Shaping a minibinder against an FBD domain-containing protein

A tyrosine on one strand of the target, an FBD domain-containing protein from Fagales, offered both an aromatic face and a hydrogen-bonding hydroxyl. The starting design, a 79-residue minibinder, gathered side chains around it. All structures and binding changes described here came from computational prediction, and none was measured.

Target sequence: MVPNIQSRQALTYAVEVAELLPHMPIFKNLEYLAFDESLVNLDSVALLKILQKSPCLKTMEFYGEINLSLDCERNDRILDPVPPCFLSQLNCIKVCNYEGDEKELSAVKILLKNAVALDKMVITCSHHFVEDLENLKKVHEQLLKLRRGSKHCELVFDLYLS

Starting binder: PSPRRTFILVIDVISSSGKQLIIEVEAEVDEAEFERLMREGRAAAESGDPERSLRSIEKLLRFHAEAGAKVKRVELRRL

A model of the two together, with the target as the first chain:
Amino acid sequence: MVPNIQSRQALTYAVEVAELLPHMPIFKNLEYLAFDESLVNLDSVALLKILQKSPCLKTMEFYGEINLSLDCERNDRILDPVPPCFLSQLNCIKVCNYEGDEKELSAVKILLKNAVALDKMVITCSHHFVEDLENLKKVHEQLLKLRRGSKHCELVFDLYLS
Amino acid sequence: PSPRRTFILVIDVISSSGKQLIIEVEAEVDEAEFERLMREGRAAAESGDPERSLRSIEKLLRFHAEAGAKVKRVELRRL
């Protein structure tokens, strides 16, 4: 008997995204979430809904760029109400290929402020910082100054060398 | 009894407002029940009835979520 390897099933629906979001289930067994393929915008309604529906999430990892599309000085209310996992379960956030622009800094600021149970945030700066170490130092100093909602949060700062 | 198998469910939502939402989840589920839900899902998608479609999406996502689904992808795009 040939093993069945046709396990991926897709459906395409013509509905409004805003009408779908209230119907999202609770992912009560989800402990790890990685964003593999895209720019992740932290003021995305879909992202925030997934976070609200993931009460047991412990680790969140961003492989692509993260940003905040709103005015960064007025973004401190984006996670209001704060997703439940940010209050108790989320203890690790990983940000890969950090580029150091203002929209990324604003996104990190919001995460650090609101993830009050966080043990560790790992920020891996992209390869281009090898050629501009003064800018790397500036970025590191900016990140160290951010307010942390978690008293025990360690900020781990690395340089990604591809 | 129906066998359990690992399936990846992809829900692809294309809105007339010019947005696309893609949700990809993986879980070990009852094969016969998943196939039944997929048949209703296809019928709902083809019907053009938004309420039927929303109910179908909720059932499929809940089925995977209750089985302990791994969320592999969530992506919101502008078309």
């Amino acid at each position: 008997m040939v093993p069945n390897i046709q396990s991926r099933q897709a459906l395409t629906y013509a509905v409004e995204v805003a009408e779908l979001l209230p119907h999202m289930p609770i992912f009560k067994n989800l402990e790890y979430l990685a964003f593999d393929e895209s720019l992740v915008n932290l003021d995305s309604v879909a992202l925030l809904k997934i976070l609200q529906k993931s009460p047991c999430l412990k680790t969140m990892e961003f492989y692509g760029e993260i940003n905040l599309s709103l005015d960064c000085e007025r973004n401190d209310r984006i996670l209001d109400p704060v997703p439940p996992c940010f209050l108790s379960q989320l203890n690790c956030i990983k940000v890969c290929n950090y580029e150091g622009d203002e929209k990324e800094l604003s996104a990190v600021k919001i995460l650090l402020k609101n993830a009050v149970a966080l043990d560790k945030m790992v920020i891996t700066c992209s390869h281009h910082f090898v050629e501009d170490l003064e800018n790397l130092k500036k970025v590191h100093e900016q990140l160290l100054k951010l307010r942390r909602g978690s008293k025990h949060c360690e900020l781990v700062f690395d340089l990604y060398l591809s | 009894p129906s066998p359990r198998r690992t399936f990846i469910l992809v829900i692809d939502v294309i809105s007339s407002s010019g947005k696309q939402l893609i949700i990809e989840v993986e879980a070990e589920v009852d094969e016969a029940e998943f196939e039944r839900l997929m048949r209703e899902g296809r019928a709902a998608a083809e019907s053009g009835d938004p309420e039927r479609s929303l109910r179908s999406i909720e059932k499929l996502l809940r089925f995977h979520a209750e089985a302990g689904a791994k969320v592999k992808r969530v992506e919101l795009r502008r078309l």

The tyrosine was Y13. The binder's first strand paired with the target backbone from S7 to Y13, while its second helix lay against target L20, H23, P25 and F27. Each step swapped binder residues in the best design so far.

1. E75→H replaced a third-strand glutamate that had no steady contact with the target. The variant was predicted to perform on par with the starting design and was not kept. Histidine only grazed target A34, probably too lightly to matter.

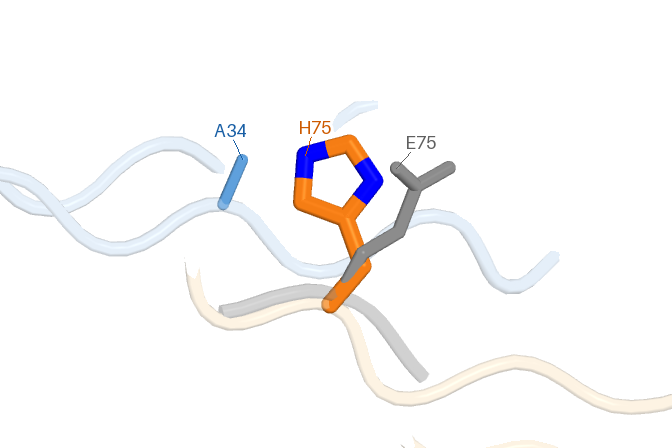
E75→H near target A34, with the old binder laid onto the new pose; in all close-ups the old side chain is gray, the new one orange and target residues blue. Dashes in these pictures mark polar contacts in a single prediction; the text goes by what most predictions agree on, which may be fewer bonds.

2. I14→S changed a first-strand residue that rested against target T12 and shared a backbone hydrogen bond with target Y13. The sequence was modelled to bind with about the same tightness, and isoleucine stayed. Serine gave up T12 but added a backbone bond to target V15, while binder S15 traded its bonds to the target backbone for one to target E16. Gains and losses may have cancelled.

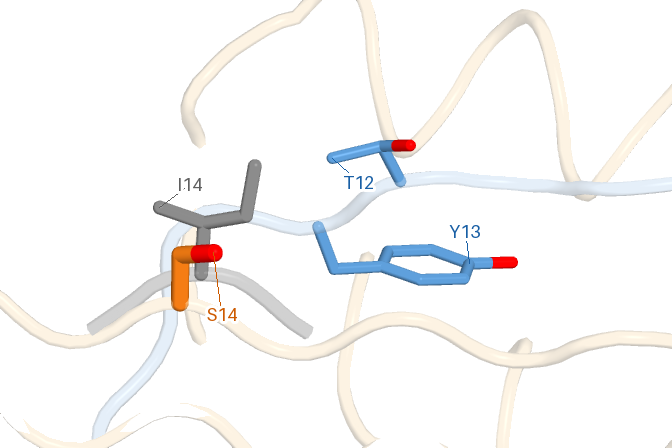
I14→S beside target T12 and Y13.

3. A69→G and E75→F altered a loop alanine that brushed target L30 and the unengaged glutamate. With both swaps, predicted binding held steady, and neither was retained. Neither new residue made a lasting contact, so the phenylalanine apparently found no surface on which to bury its ring.

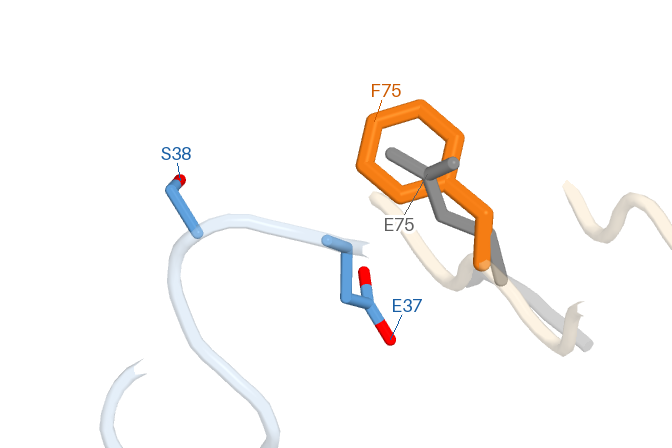
E75→F near target E37 and S38.

4. D12→N and V71→G came together. The first-strand aspartate had paired with the backbone of target L11 and Y13 and touched T12; the third-strand valine had nestled against target F27, L30 and L33. The modelled complex appeared more stable, and this became the best design so far. Asparagine kept the pairing and added a hydrogen bond to T12, plausibly because its amide can donate as well as accept. Glycine merely skimmed target N29 and L30, but binder L61 now reached target F27 and binder V13 reached target V17. Either swap, or both, could have supplied the gain.

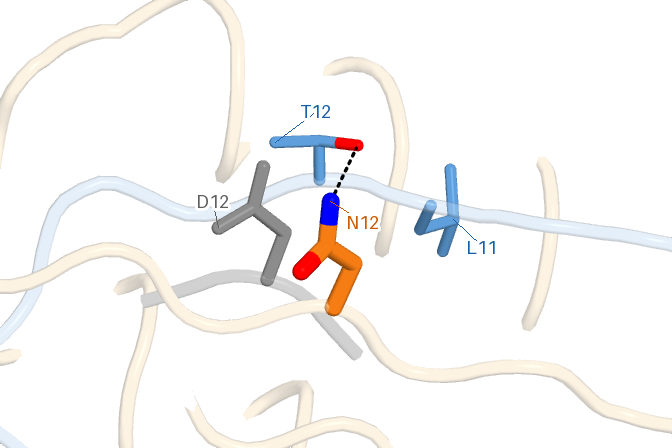
D12→N beside target L11 and T12.

5. K19→E reversed the charge of a second-strand lysine that lightly touched target V17. The predicted effect on binding was neutral, and lysine remained. Glutamate settled against V17 and binder L76 met target A46. Charge seemed to matter little here.

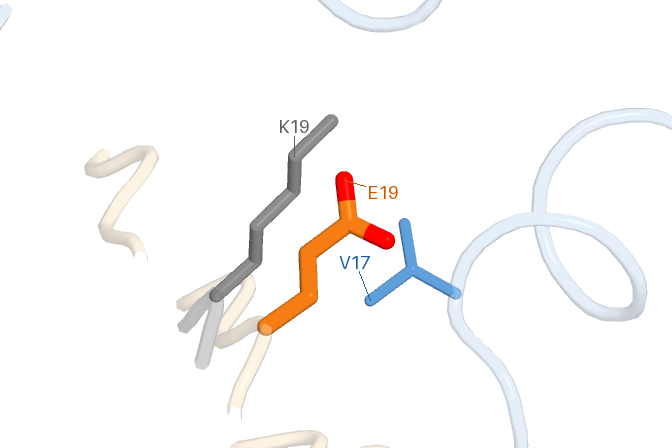
K19→E beside target V17.

6. K19→L put a hydrophobic side chain in place of the same lysine near target V17. This variant was computed to perform on par with the best design so far and was set aside. Leucine leaned on V17, while binder I14 lost touch with target T12. With positive, negative and nonpolar residues faring alike, position 19 looked permissive.

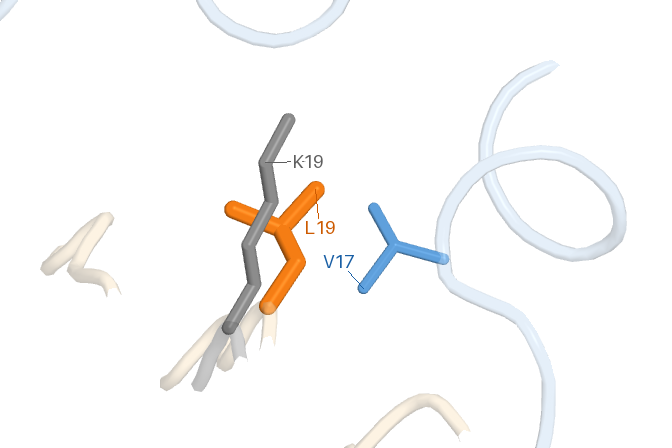
K19→L beside target V17.

7. G71→P replaced the glycine that skimmed target N29 and L30. The sequence was predicted to bind far more loosely, so glycine stayed. Proline contacted target F27 and L30, but binder L61 lost F27, a contact also absent when valine held position 71. A side chain here may compete for that ring, and proline's rigid backbone may additionally have distorted the strand.

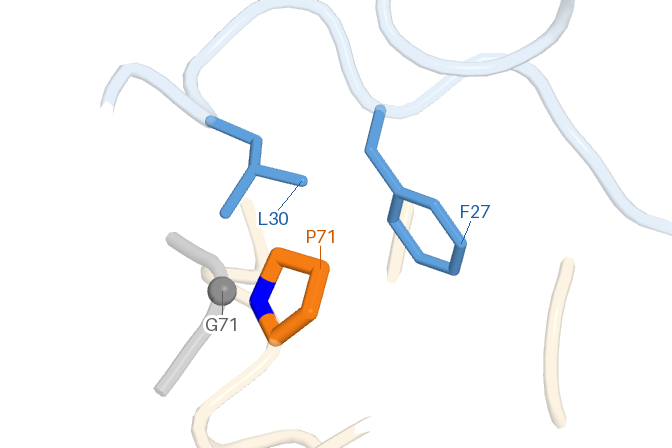
G71→P beside target F27 and L30.

8. L61→P changed the second-helix leucine that lay against target P25 and F27. Predicted binding weakened sharply, and the swap was dropped. The variant could not be placed reliably on the target, leaving its contacts unknown. Proline lacks the backbone NH that a helix needs, so it probably disrupted the helix as well as removing a hydrophobic contact.

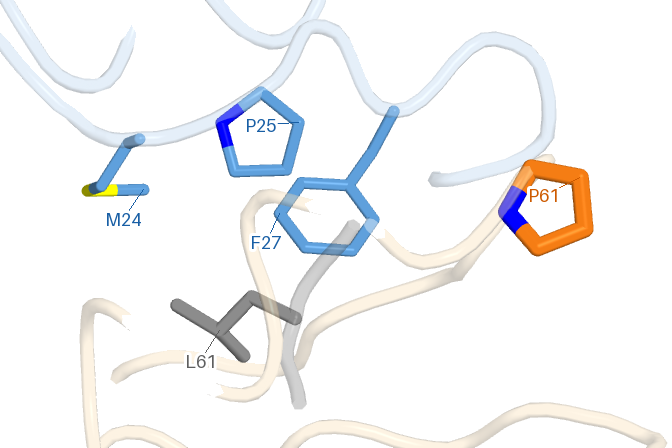
L61→P near target M24, P25 and F27, with the variant laid onto the earlier design's pose.

9. F7→Y added a hydroxyl to a first-strand ring that touched target S7. Carrying tyrosine, the complex appeared more stable in the model, and it became the best design so far. The residue now also reached target Q9, a polar neighbour that may suit tyrosine better. Farther away, binder A69 and K70 formed backbone hydrogen bonds with target L30 and E31, and binder R62 replaced A65 against target P25. A small shift in seating may have linked these changes.

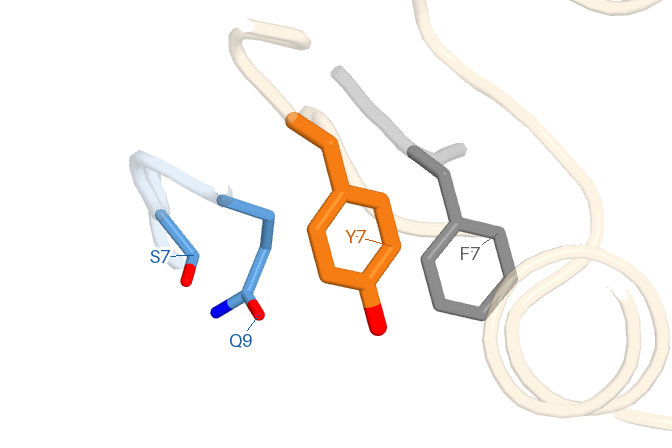
F7→Y beside target S7 and Q9.

10. E24→D shortened the second-strand acid that formed a salt bridge with target R8. The computed effect on binding was unfavorable, and glutamate was retained. The bridge survived, but the backbone bonds of binder A69 and K70 disappeared despite new contacts nearby, including a bond from binder G68 to target N29. Holding R8 with a shorter arm may have pulled the binder out of position.

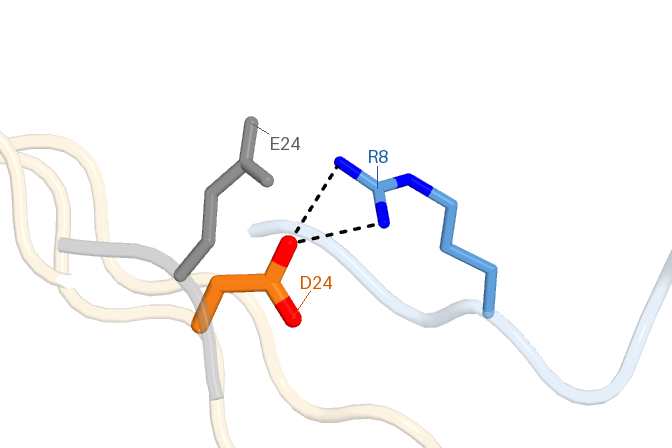
E24→D beside target R8.

11. E58→L and L76→F changed a second-helix glutamate that grazed target H23 and a third-strand leucine loosely surrounded by target V17, V40, N41, D43 and A46. The variant was predicted to perform far worse than the best design so far and was discarded. Leucine engaged target L20 and H23, and phenylalanine reached target F35, A46 and I50. However, binder A69 and K70 lost their backbone bonds and binder L54 left target V15. The added hydrophobic contact may have come at the expense of fit, though neither swap could be singled out.

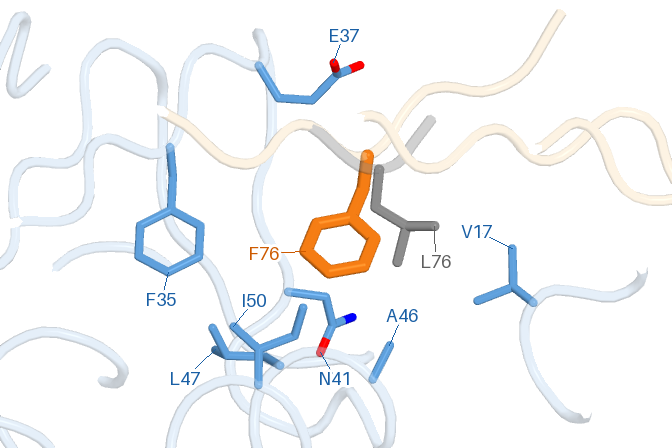
L76→F among target V17, F35, E37, N41, A46, L47 and I50.

12. Y7→F and N12→D restored two starting residues, replacing the tyrosine against target S7 and Q9 and the asparagine hydrogen-bonded to target T12. The sequence was modelled to bind much more loosely and was not adopted. The contact with Q9 and the bond to T12 vanished, as did binder A69's bond to target L30. The size of the drop hinted that asparagine mattered alongside tyrosine, although it was never tested alone.

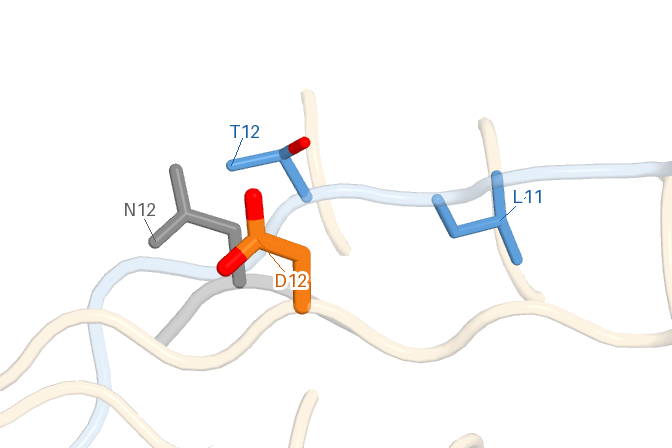
N12→D beside target L11 and T12.

13. V10→P and V74→L affected two pairing strands. Binder V10 had touched target R8 and A10 and bonded to the backbone of Q9 and L11; binder V74 had touched target F35 and bonded to the backbone of A34 and D36. Predicted binding weakened greatly, and both valines stayed. Proline, unable to donate a backbone hydrogen bond, lost Q9, and binder I8 came unpaired from target S7. Leucine shifted to target L33 and I50 and lost the D36 bond. Fraying of either strand could explain the result.

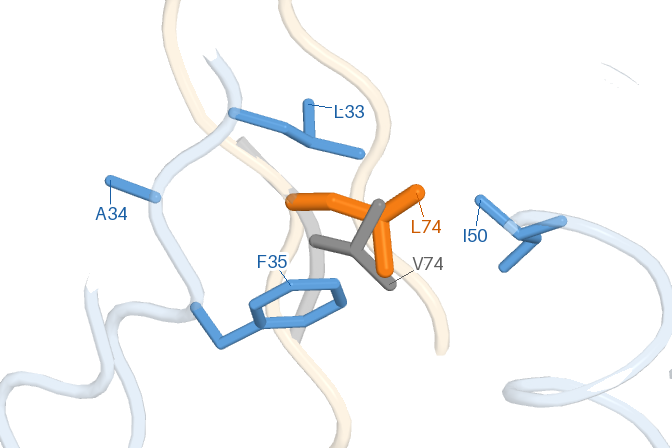
V74→L among target L33, A34, F35 and I50.

14. V13→F enlarged a first-strand residue that sat against target V15. The modelled complex appeared far less stable, so valine remained. The ring met target Y13 and L20, and binder G41 gained a bond to Y13, but binder S56 no longer lay against that tyrosine and binder A69 lost its bond to target L30. The extra bulk probably crowded an already occupied space.

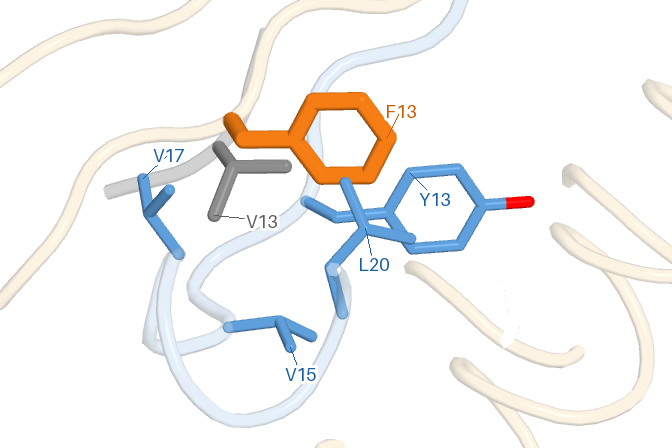
V13→F among target Y13, V15, V17 and L20.

15. I8→L and L9→I exchanged isomers in the first strand. Binder I8 had touched target R8 and paired with the backbone of S7 and Q9, while binder L9 brushed target Q9. The predicted effect on binding was strongly unfavorable, and neither swap was kept. Both positions retained their contacts, which therefore did not explain the drop. Elsewhere, binder E24 lost its salt bridge to target R8 and binder Y7 left Q9, suggesting that altered branching had disturbed the neighbours.

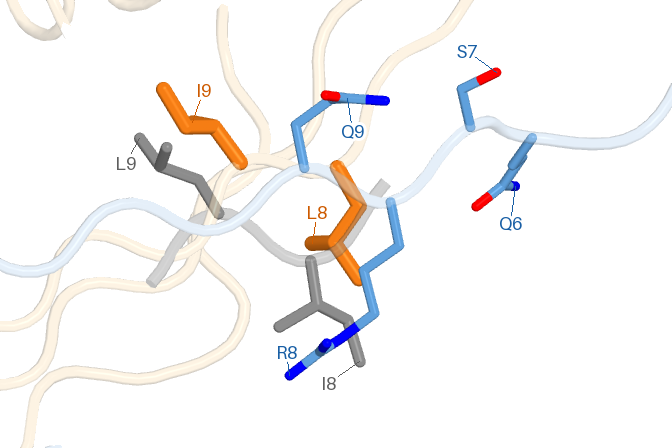
I8→L and L9→I beside target Q6, S7, R8 and Q9.

The best design overall was that of step 9, carrying F7→Y, D12→N and V71→G. It was predicted to bind far better than the start, with a confidently modelled interface.

Final binder: PSPRRTYILVINVISSSGKQLIIEVEAEVDEAEFERLMREGRAAAESGDPERSLRSIEKLLRFHAEAGAKGKRVELRRL

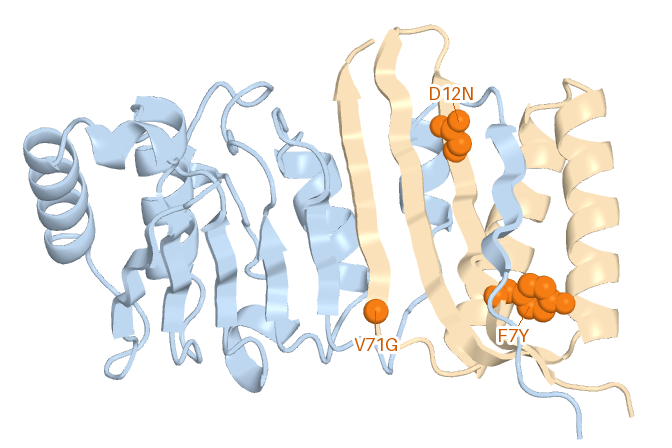
The final complex, with the target pale blue, the binder pale orange and side chains that differ from the start as orange spheres.

The predictions favored a binder that paired with two stretches of target backbone: binder residues 8 to 14 along target S7 to Y13, and binder residues 69 to 74 along target L30 to D36. On the binder, they favored tyrosine at 7 beside target Q9, a full-length glutamate at 24 for target R8, compact valine at 13 against target V15, and leucine at 61 against target P25 and F27. Asparagine at 12, bonding to target T12, and glycine at 71 were favored as a pair. Binder I11, A45, S53, S56 and I57 surrounded target Y13, though none was varied.

Binder positions 14, 19 and 75 tolerated the swaps tried without predicted gain. The predictions argued against proline in the contact helix or pairing strands, a large ring at 13 and a shorter acid at 24. They also disfavored the combined swaps at 8 and 9 and at 58 and 76. Extra hydrophobic contact brought no predicted benefit when backbone pairing was lost with it.